Changing a three-helix binder, one round at a time, against a bacterial oxidase-family domain

An aspartate on an exposed loop gives this target site its character: a fixed negative charge, with a second aspartate close by in sequence, that invites a positively charged partner. The target is the pyridoxamine 5'-phosphate oxidase N-terminal domain-containing protein from Bacteria, and the sequence shown may be only one domain of it.

Target sequence: MRLKKPLERLFERERVCRVATAGLRGMPHLVPVCQVVAEGKIYFASGNDGRKALNLAANPRIAVTIDLYSDDWTHVKGVMVQGRARLHASGPRFRKIRALLYRKYPQYPREAALDESDSVVVEVTPTRVFTWGLGEPP

The binder is a minibinder of 92 residues, and it starts as follows.

Starting binder: GLKERIRAAFQEQLKLIEMVIPAYKRRKRKKGQGGGVDEEARELALEAIQLAGIYLLKEFFPDLSEKKKEEIIEKILKAKSAEEVLAILLSV

Computed backbone of the complex, before any changes:
Amino acid sequence: MRLKKPLERLFERERVCRVATAGLRGMPHLVPVCQVVAEGKIYFASGNDGRKALNLAANPRIAVTIDLYSDDWTHVKGVMVQGRARLHASGPRFRKIRALLYRKYPQYPREAALDESDSVVVEVTPTRVFTWGLGEPP
Amino acid sequence: GLKERIRAAFQEQLKLIEMVIPAYKRRKRKKGQGGGVDEEARELALEAIQLAGIYLLKEFFPDLSEKKKEEIIEKILKAKSAEEVLAILLSV
């Protein structure tokens, strides 16, 4: 499935989301990432590390969340997306998403350049979406 | 049939692991942190292969009892190669 437009705008507007992957024996791995959205899918760079990318190479199940906290608890909002990951280490999809990441985060090319030889872009296709404070009123 | 689908799914995961591991090694060497990276990468690859096996066990055999799944998972965790993990899956 694809994210609905309001959720695409939320993920594009927000600077960070949190991603959860499953490791050996089901051990969760949960970290913040810098995300972009394209074609109703969520993308982020894995940072060429071991744990996040290897978890997803072996088990493509991923959860992604954004929370919008407020001290007025009637205004707390958020989204949790469950999905499947696809990994891109090179090619047109990698380069397109790199360009989007570089536009949203000018820090990337200066501080954490994404090269096709040593970086991985993660593509999240949503399968289930749960929201709070963002859905239609009853 | 089922065995062919399991084999194909496992090979797909192996291709992804084979993509991620060399990228990891190249980045470590680029940063001057390449000492011991070949041994580290081999350990990480084996862990990922085992995780892939566990994932496919649950995907292809969701109706196994928890006790039976634990038995097979322990076999997978003792496997030392991709071939051993695949053999375990094909024998379920």
């Amino acid at each position: 499935m694809r994210l609905k437009k309001p959720l695409e705008r939320l993920f594009e507007r927000e600077r960070v989301c949190r991603v959860a992957t499953a490791g050996l024996r089901g051990m969760p791995h949960l970290v913040p990432v810098c995300q972009v959205v394209a074609e109703g899918k969520i993308y982020f760079a894995s940072g060429n590390d071991g744990r996040k990318a290897l978890n997803l190479a072996a088990n493509p199940r991923i959860a992604v969340t954004i929370d919008l906290y407020s001290d007025d608890w009637t205004h707390v909002k958020g989204v949790m997306v469950q999905g499947r990951a696809r990994l891109h280490a090179s090619g047109p999809r990698f380069r397109k998403i790199r360009a989007l990441l570089y536009r949203k985060y000018p820090q990337y090319p200066r501080e954490a350049a994404l090269d096709e030889s040593d970086s991985v872009v993660v593509e999240v296709t949503p399968t289930r979406v749960f929201t709070w404070g963002l859905g239609e009123p009853p | 049939g089922l065995k062919e689908r399991i084999r194909a799914a496992f090979q797909e995961q192996l291709k992804l692991i084979e993509m991620v591991i060399p990228a990891y090694k190249r980045r470590k060497r680029k940063k001057g942190q390449g000492g011991g990276v070949d041994e580290e990468a081999r350990e990480l690859a084996l862990e990922a292969i085992q995780l892939a096996g566990i994932y496919l066990l649950k995907e292809f055999f969701p109706d196994l009892s928890e006790k039976k799944k634990e038995e097979i998972i322990e076999k997978i965790l003792k496997a030392k190669s991709a071939e051993e993990v695949l053999a375990i899956l094909l024998s379920v």

The aspartate is the target's Asp118, and its neighbor is Asp115. Beside this acidic loop lies a mostly greasy helix, Arg51 to Ala58, followed by a polar edge with Asn59, Pro60, Arg61 and Arg84. In the starting model, binder helix 1 runs along the target helix and reaches the acidic loop, helix 2 covers Leu24, Ala58 and the polar edge, and helix 3 adds contacts at Leu24 and Arg25. Everything here is computed: a structure prediction model, not a laboratory assay, supplies both the contacts and the verdicts. In each round a change is made to the template, the best design so far, and compared with it.

The first round makes the change Tyr55Asp. Tyr55, on binder helix 2, lies against the target's Asn59, Pro60 and Arg61 and hydrogen-bonds to its Arg84. Seemingly, the variant's predicted affinity is lower than the template's, so the template stays. The model no longer places the residue dependably, so no new contacts can be read. Probably the small acid cannot replace the broad aromatic surface, even with arginines nearby.

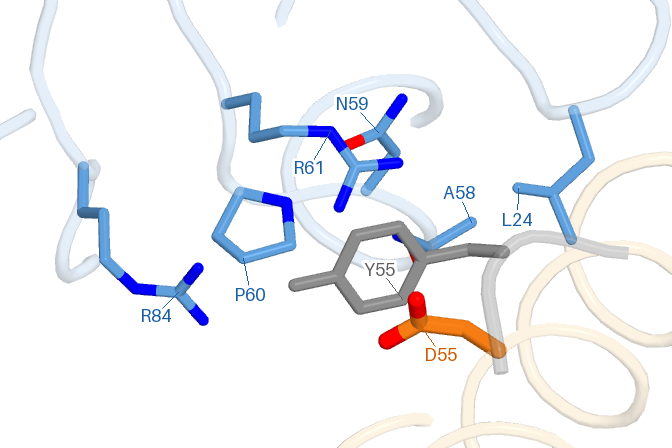
Close-up of Tyr55Asp, old side chain gray, new one orange, and target residues blue, including Asn59, Pro60, Arg61 and Arg84. The close-ups each come from a single predicted structure, whose polar contacts are dashed; the text goes by what most predictions agree on, which may be fewer bonds.

Next comes Leu51Met, also on helix 2. Leu51 sits against the target's Gly23, Leu24 and Ala58. With methionine, the binder may well bind the target just as before, by prediction, and the template is kept. Met51 holds the same three neighbors and adds the target's Asn55, while binder Arg27 gains a hydrogen bond to the backbone of Asp118. One greasy side chain has replaced another of similar size, which likely explains the small effect.

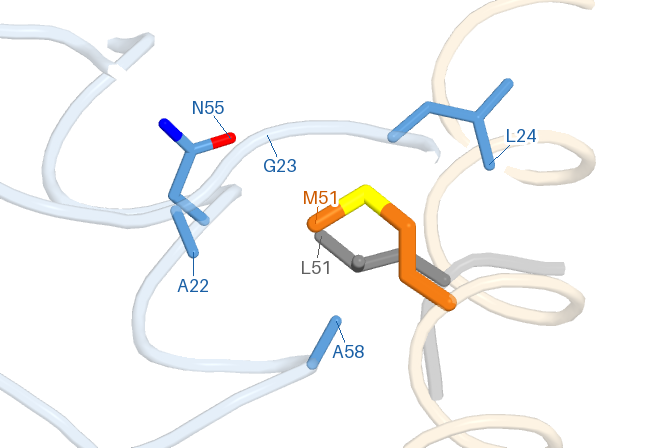
Close-up of Leu51Met with the target's Gly23, Leu24, Asn55 and Ala58.

The following round turns to helix 1 with Lys30Phe. Lys30 forms salt bridges with both target aspartates, Asp115 and Asp118. Scored against the template, the variant's predicted binding is judged worse, and the change is dropped. Phe30 has no reliable modelled position. Phenylalanine carries no charge to answer the two acids, which is the likely cost.

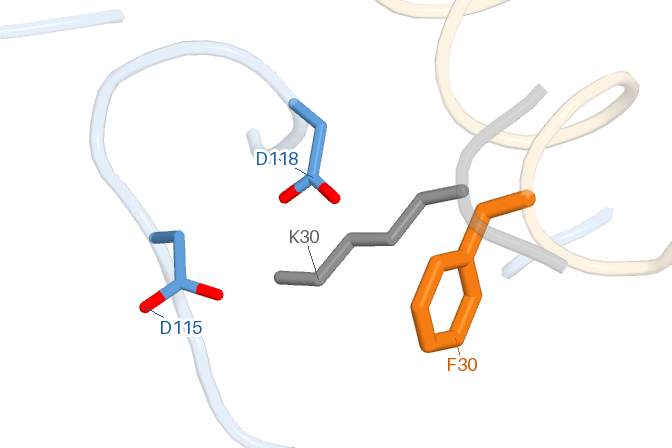
Close-up of Lys30Phe with the target's Asp115 and Asp118.

Gln13Trp works near the start of helix 1, where Gln13 hydrogen-bonds to the backbone of the target's Ala58. Variant Gln13Trp, scored against the target: a large predicted loss in affinity. The template stands. The model gives Trp13 no trustworthy placement; a bulky, mostly greasy ring system is presumably a poor substitute for a slim polar side chain here.

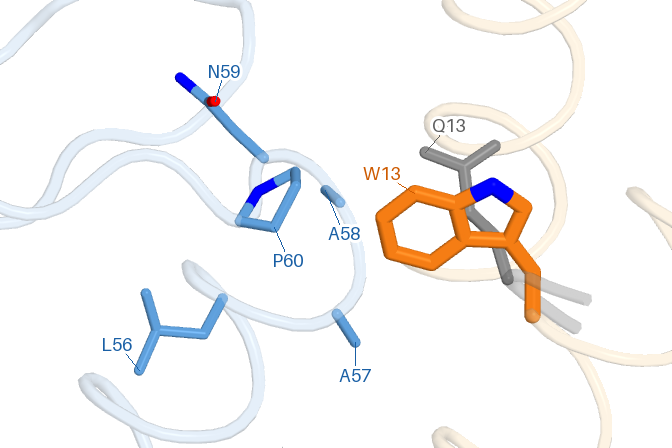
Close-up of Gln13Trp with the target's Leu56, Ala57, Ala58, Asn59 and Pro60.

Met19Leu changes the middle of helix 1, where Met19 rests on the target's Leu87 and Ala89. As for this change, the binder is predicted to bind the target much like the template, which therefore remains. Leu19 keeps Ala89 but no longer reaches Leu87. Both side chains are greasy, so the patch probably keeps most of its character.

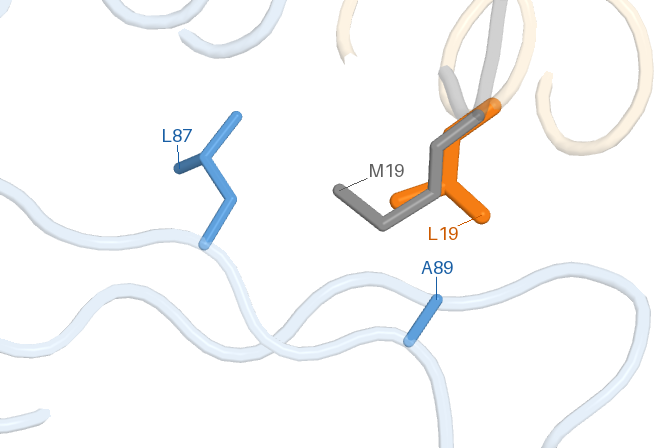
Close-up of Met19Leu with the target's Leu87 and Ala89.

Two changes come together in the next round, Ala23Asn/Leu51Asn. Ala23, on helix 1, touches the target's Asp118; Leu51, on helix 2, covers Gly23, Leu24 and Ala58. With both in place, the predicted association with the target seems to deteriorate badly, and the template is retained. Neither asparagine is placed with confidence. Both sites swap a greasy side chain for a polar one, but the paired result cannot say which change does the harm.

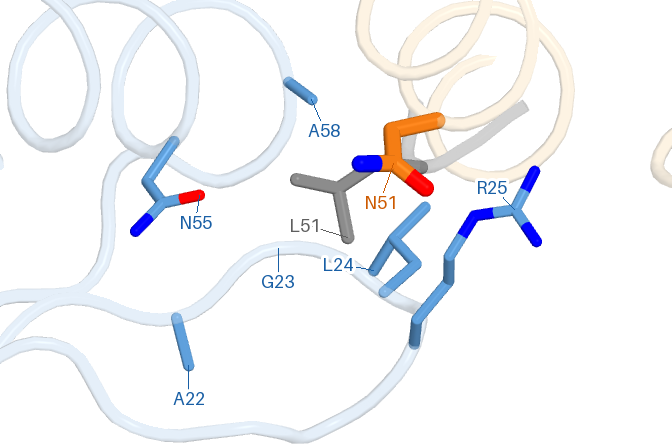
Close-up of Leu51Asn, from the paired variant, with the target's Ala22, Gly23, Leu24, Arg25, Asn55 and Ala58.

Leu51Asn is now made alone, with Ala23 left as it is. The starting contacts of Leu51 are again the target's Gly23, Leu24 and Ala58. Seemingly, the variant's predicted affinity is much higher than the template's, and Leu51Asn becomes part of the new template. Asn51 keeps all three neighbors and adds a hydrogen bond to the backbone of the target's Ala22, a likely source of the gain. Set beside the previous round, this points to Ala23Asn as the harmful partner, at least when combined with Asn51.

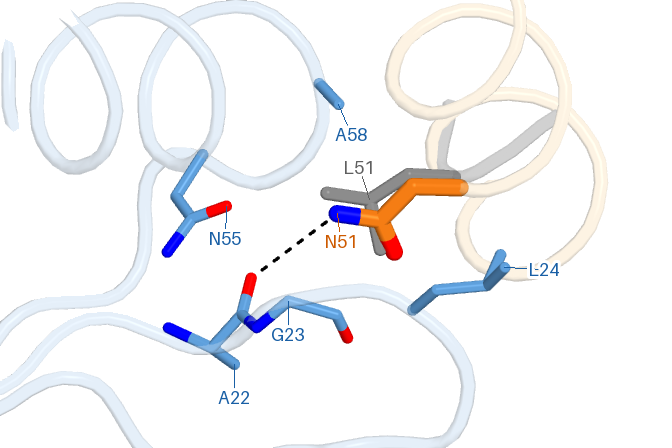
Close-up of Leu51Asn with the target's Ala22, Gly23, Leu24, Asn55 and Ala58.

Arg27Gln returns to helix 1 and the acidic loop. In the current template Arg27 makes a salt bridge with the target's Asp118, hydrogen-bonds to Ser119 and also hydrogen-bonds to the backbone of Ala113. With glutamine, the binder may well bind the target far less avidly, by prediction, so the template is unchanged. Gln27 keeps only a hydrogen bond to the backbone of Asp118. Binder Arg26 picks up a salt bridge with that aspartate, but this apparently does not make up for the charge and reach lost at 27.

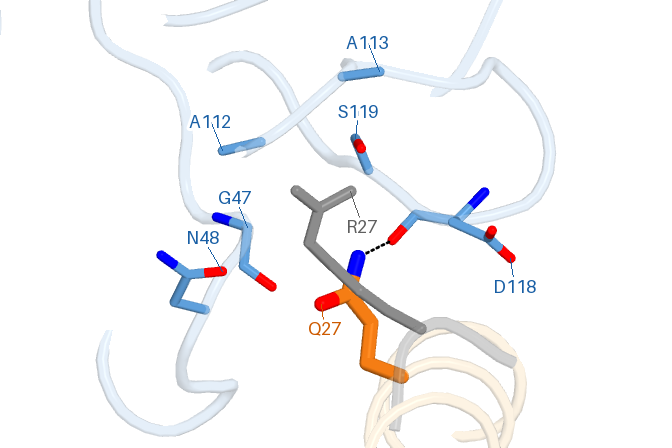
Close-up of Arg27Gln with the target's Gly47, Asn48, Ala112, Ala113, Asp118 and Ser119.

Leu16Ala trims a side chain on helix 1 that lies against the target's Ala57. Scored against the template, the variant's predicted binding is judged better, and Ala16 is carried forward. Ala16 still meets Ala57, and binder Met19 now also touches the target's His88. Perhaps the smaller side chain suits close packing against another alanine.

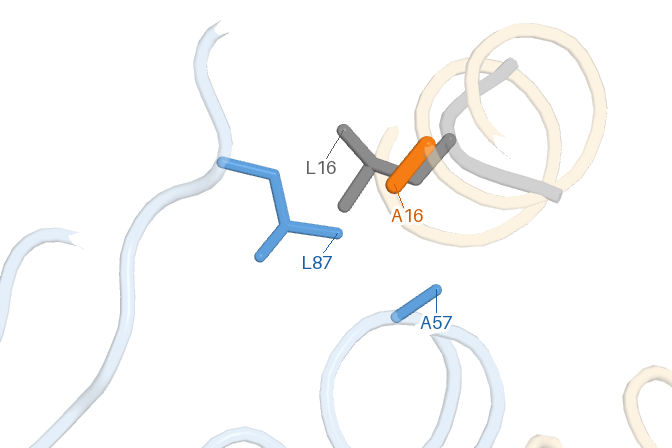
Close-up of Leu16Ala with the target's Ala57 and Leu87.

Ala23Val enlarges the small residue that touches the target's Asp118. Variant Ala23Val, scored against the target: a predicted loss in affinity, and the template holds. Val23 itself gains, reaching Ser119 and Val120 as well as Asp118. Around it the picture is mixed: Arg26 gains a salt bridge with Asp118 and Ile17 meets Ala57, but Lys30 loses its bridge to Asp115, Arg27 its hydrogen bond to Ser119, and Tyr24 its contact with Asp49. The extra bulk may cost more in these neighbors than it earns.

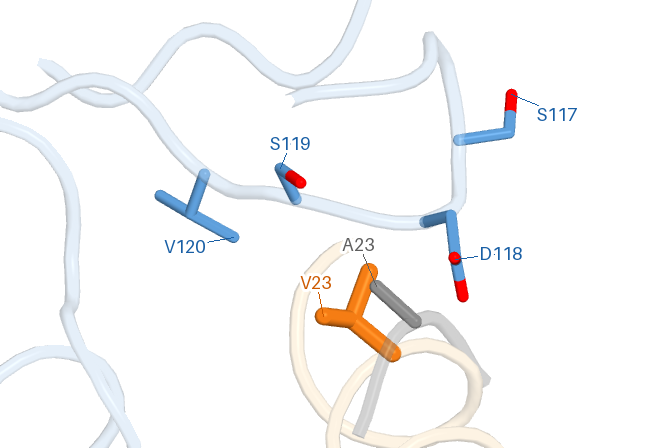
Close-up of Ala23Val with the target's Ser117, Asp118, Ser119 and Val120.

The next round pairs Gln13Arg on helix 1 with Gln50Leu on helix 2. Gln13 hydrogen-bonds to the backbone of the target's Ala58, while Gln50 only grazes Leu24. As for this pair, the binder is predicted to bind the target more tightly, and both changes join the template. Arg13 hydrogen-bonds to the backbone of Leu56 and Ala57 and lies against Ala58 and Pro60; Leu50 still only grazes Leu24. Ile17 gains Ala57, while Ile21 loses Leu54 and Glu70 its salt bridge with Arg25. The longer reach of arginine may help, but the pair was not separated, so neither change can claim the gain.

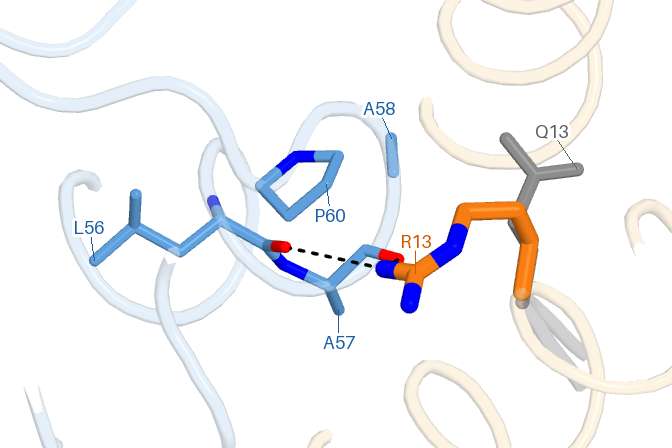
Close-up of Gln13Arg, from the paired variant, with the target's Leu56, Ala57, Ala58 and Pro60.

Leu77Trp tests helix 3, where Leu77 covers the target's Leu24 and Arg25. With tryptophan, the predicted association with the target seems to deteriorate, and the template stays. Trp77 touches the same two residues, so the contacts do not explain the loss.

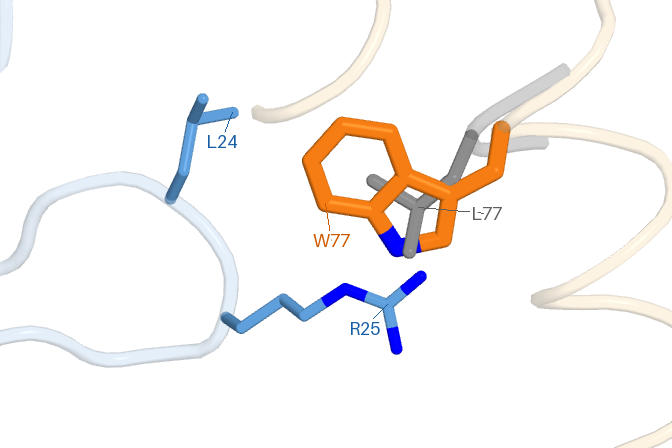
Close-up of Leu77Trp with the target's Leu24 and Arg25.

Asn51Tyr revisits helix 2. Asn51 hydrogen-bonds to the backbone of the target's Ala22 and lies against Gly23, Leu24 and Ala58. Seemingly, the variant's predicted affinity is far lower than the template's, so Asn51 remains. Tyr51 touches only Arg25, and Lys30 loses its packing against Asp118. The ring is probably too large for the place asparagine fills.

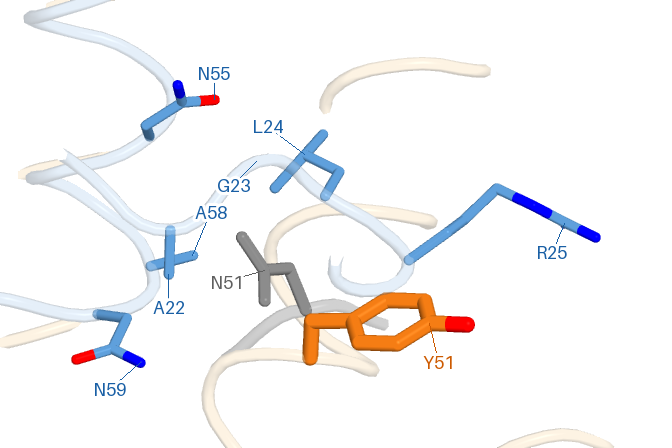
Close-up of Asn51Tyr with the target's Ala22, Gly23, Leu24, Arg25, Asn55, Ala58 and Asn59.

Ala23Val is tried again, now beside Arg13 and Leu50. Ala23 still touches the target's Asp118. With valine, the binder may well bind the target just as before, by prediction, and the template keeps alanine. Val23 reaches Ser117, Ser119 and Val120 besides Asp118, and this time no neighboring contacts are lost, which may be why the earlier penalty is absent. The added contacts still bring no predicted benefit.

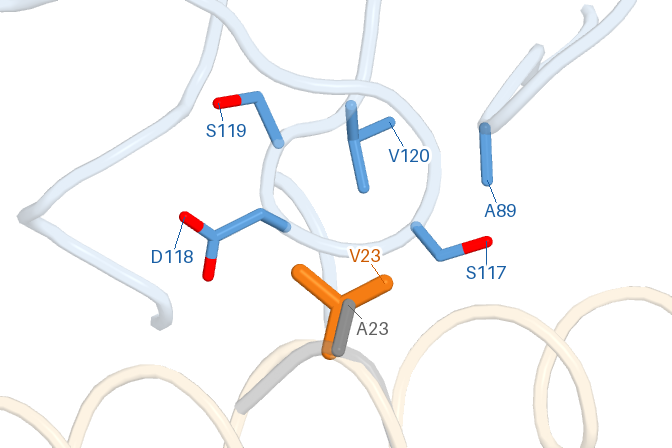
Close-up of Ala23Val on the later template with the target's Ala89, Ser117, Asp118, Ser119 and Val120.

Met19Ile changes the residue that now spans the target's Leu87, His88 and Ala89. Scored against the template, the variant's predicted binding is judged equivalent, so methionine stays. Ile19 keeps only Leu87, though Val20 gains Ala57. As with leucine, a greasy side chain of similar size seems sufficient.

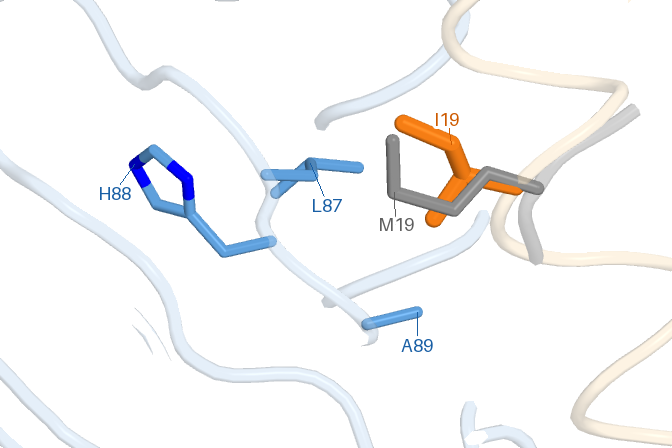
Close-up of Met19Ile with the target's Leu87, His88 and Ala89.

Leu50Phe enlarges the helix 2 residue that grazes the target's Leu24. Variant Leu50Phe, scored against the target: no predicted change in affinity, and the template keeps leucine. Phe50 also does no more than graze Leu24, so a position this marginal probably has little to offer.

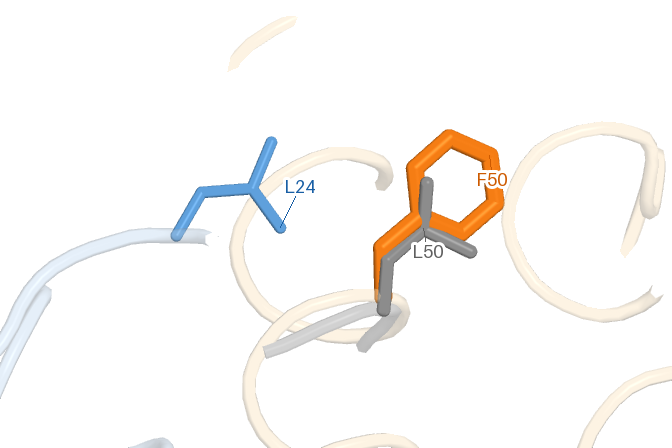
Close-up of Leu50Phe with the target's Leu24.

The best design overall is therefore the template with Gln13Arg/Leu16Ala/Gln50Leu/Leu51Asn, predicted to bind far better than the starting binder.

Final binder: GLKERIRAAFQERLKAIEMVIPAYKRRKRKKGQGGGVDEEARELALEAILNAGIYLLKEFFPDLSEKKKEEIIEKILKAKSAEEVLAILLSV

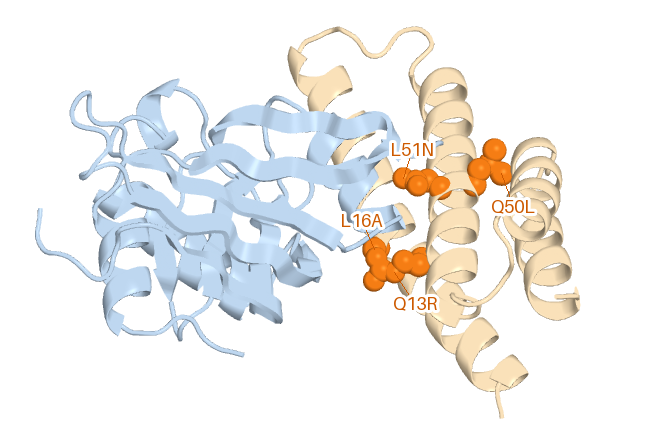
The whole final complex, target pale blue and binder pale orange, with the side chains that differ from the start as orange spheres.

What does this target want from a binder? At its acidic loop, the predictions favor positive charge: Lys30 facing Asp115 and Asp118, and arginine at 27, where neutral glutamine costs a great deal. Position 51 favors a compact polar side chain that can hydrogen-bond to the backbone of Ala22 and still cover Gly23, Leu24 and Ala58; leucine and methionine look alike and weaker, and tyrosine is too much. Along the target helix, position 16 favors small alanine, and position 13 tolerates no tryptophan, while arginine there is promising but unproven apart from Gln50Leu. Position 19 accepts methionine, leucine or isoleucine. Position 23 is best left as alanine, since valine brings no gain and asparagine is suspect. At the polar edge, Tyr55 is worth keeping over aspartate, and at Leu24 and Arg25, Leu77 over tryptophan. The modelled salt bridges from Glu47 to Arg51, Glu59 to Arg61 and Glu74 to Arg25 look sensible but are untested. Above all, the predictions favor matching charge and size to each spot over simply adding bulk or contacts.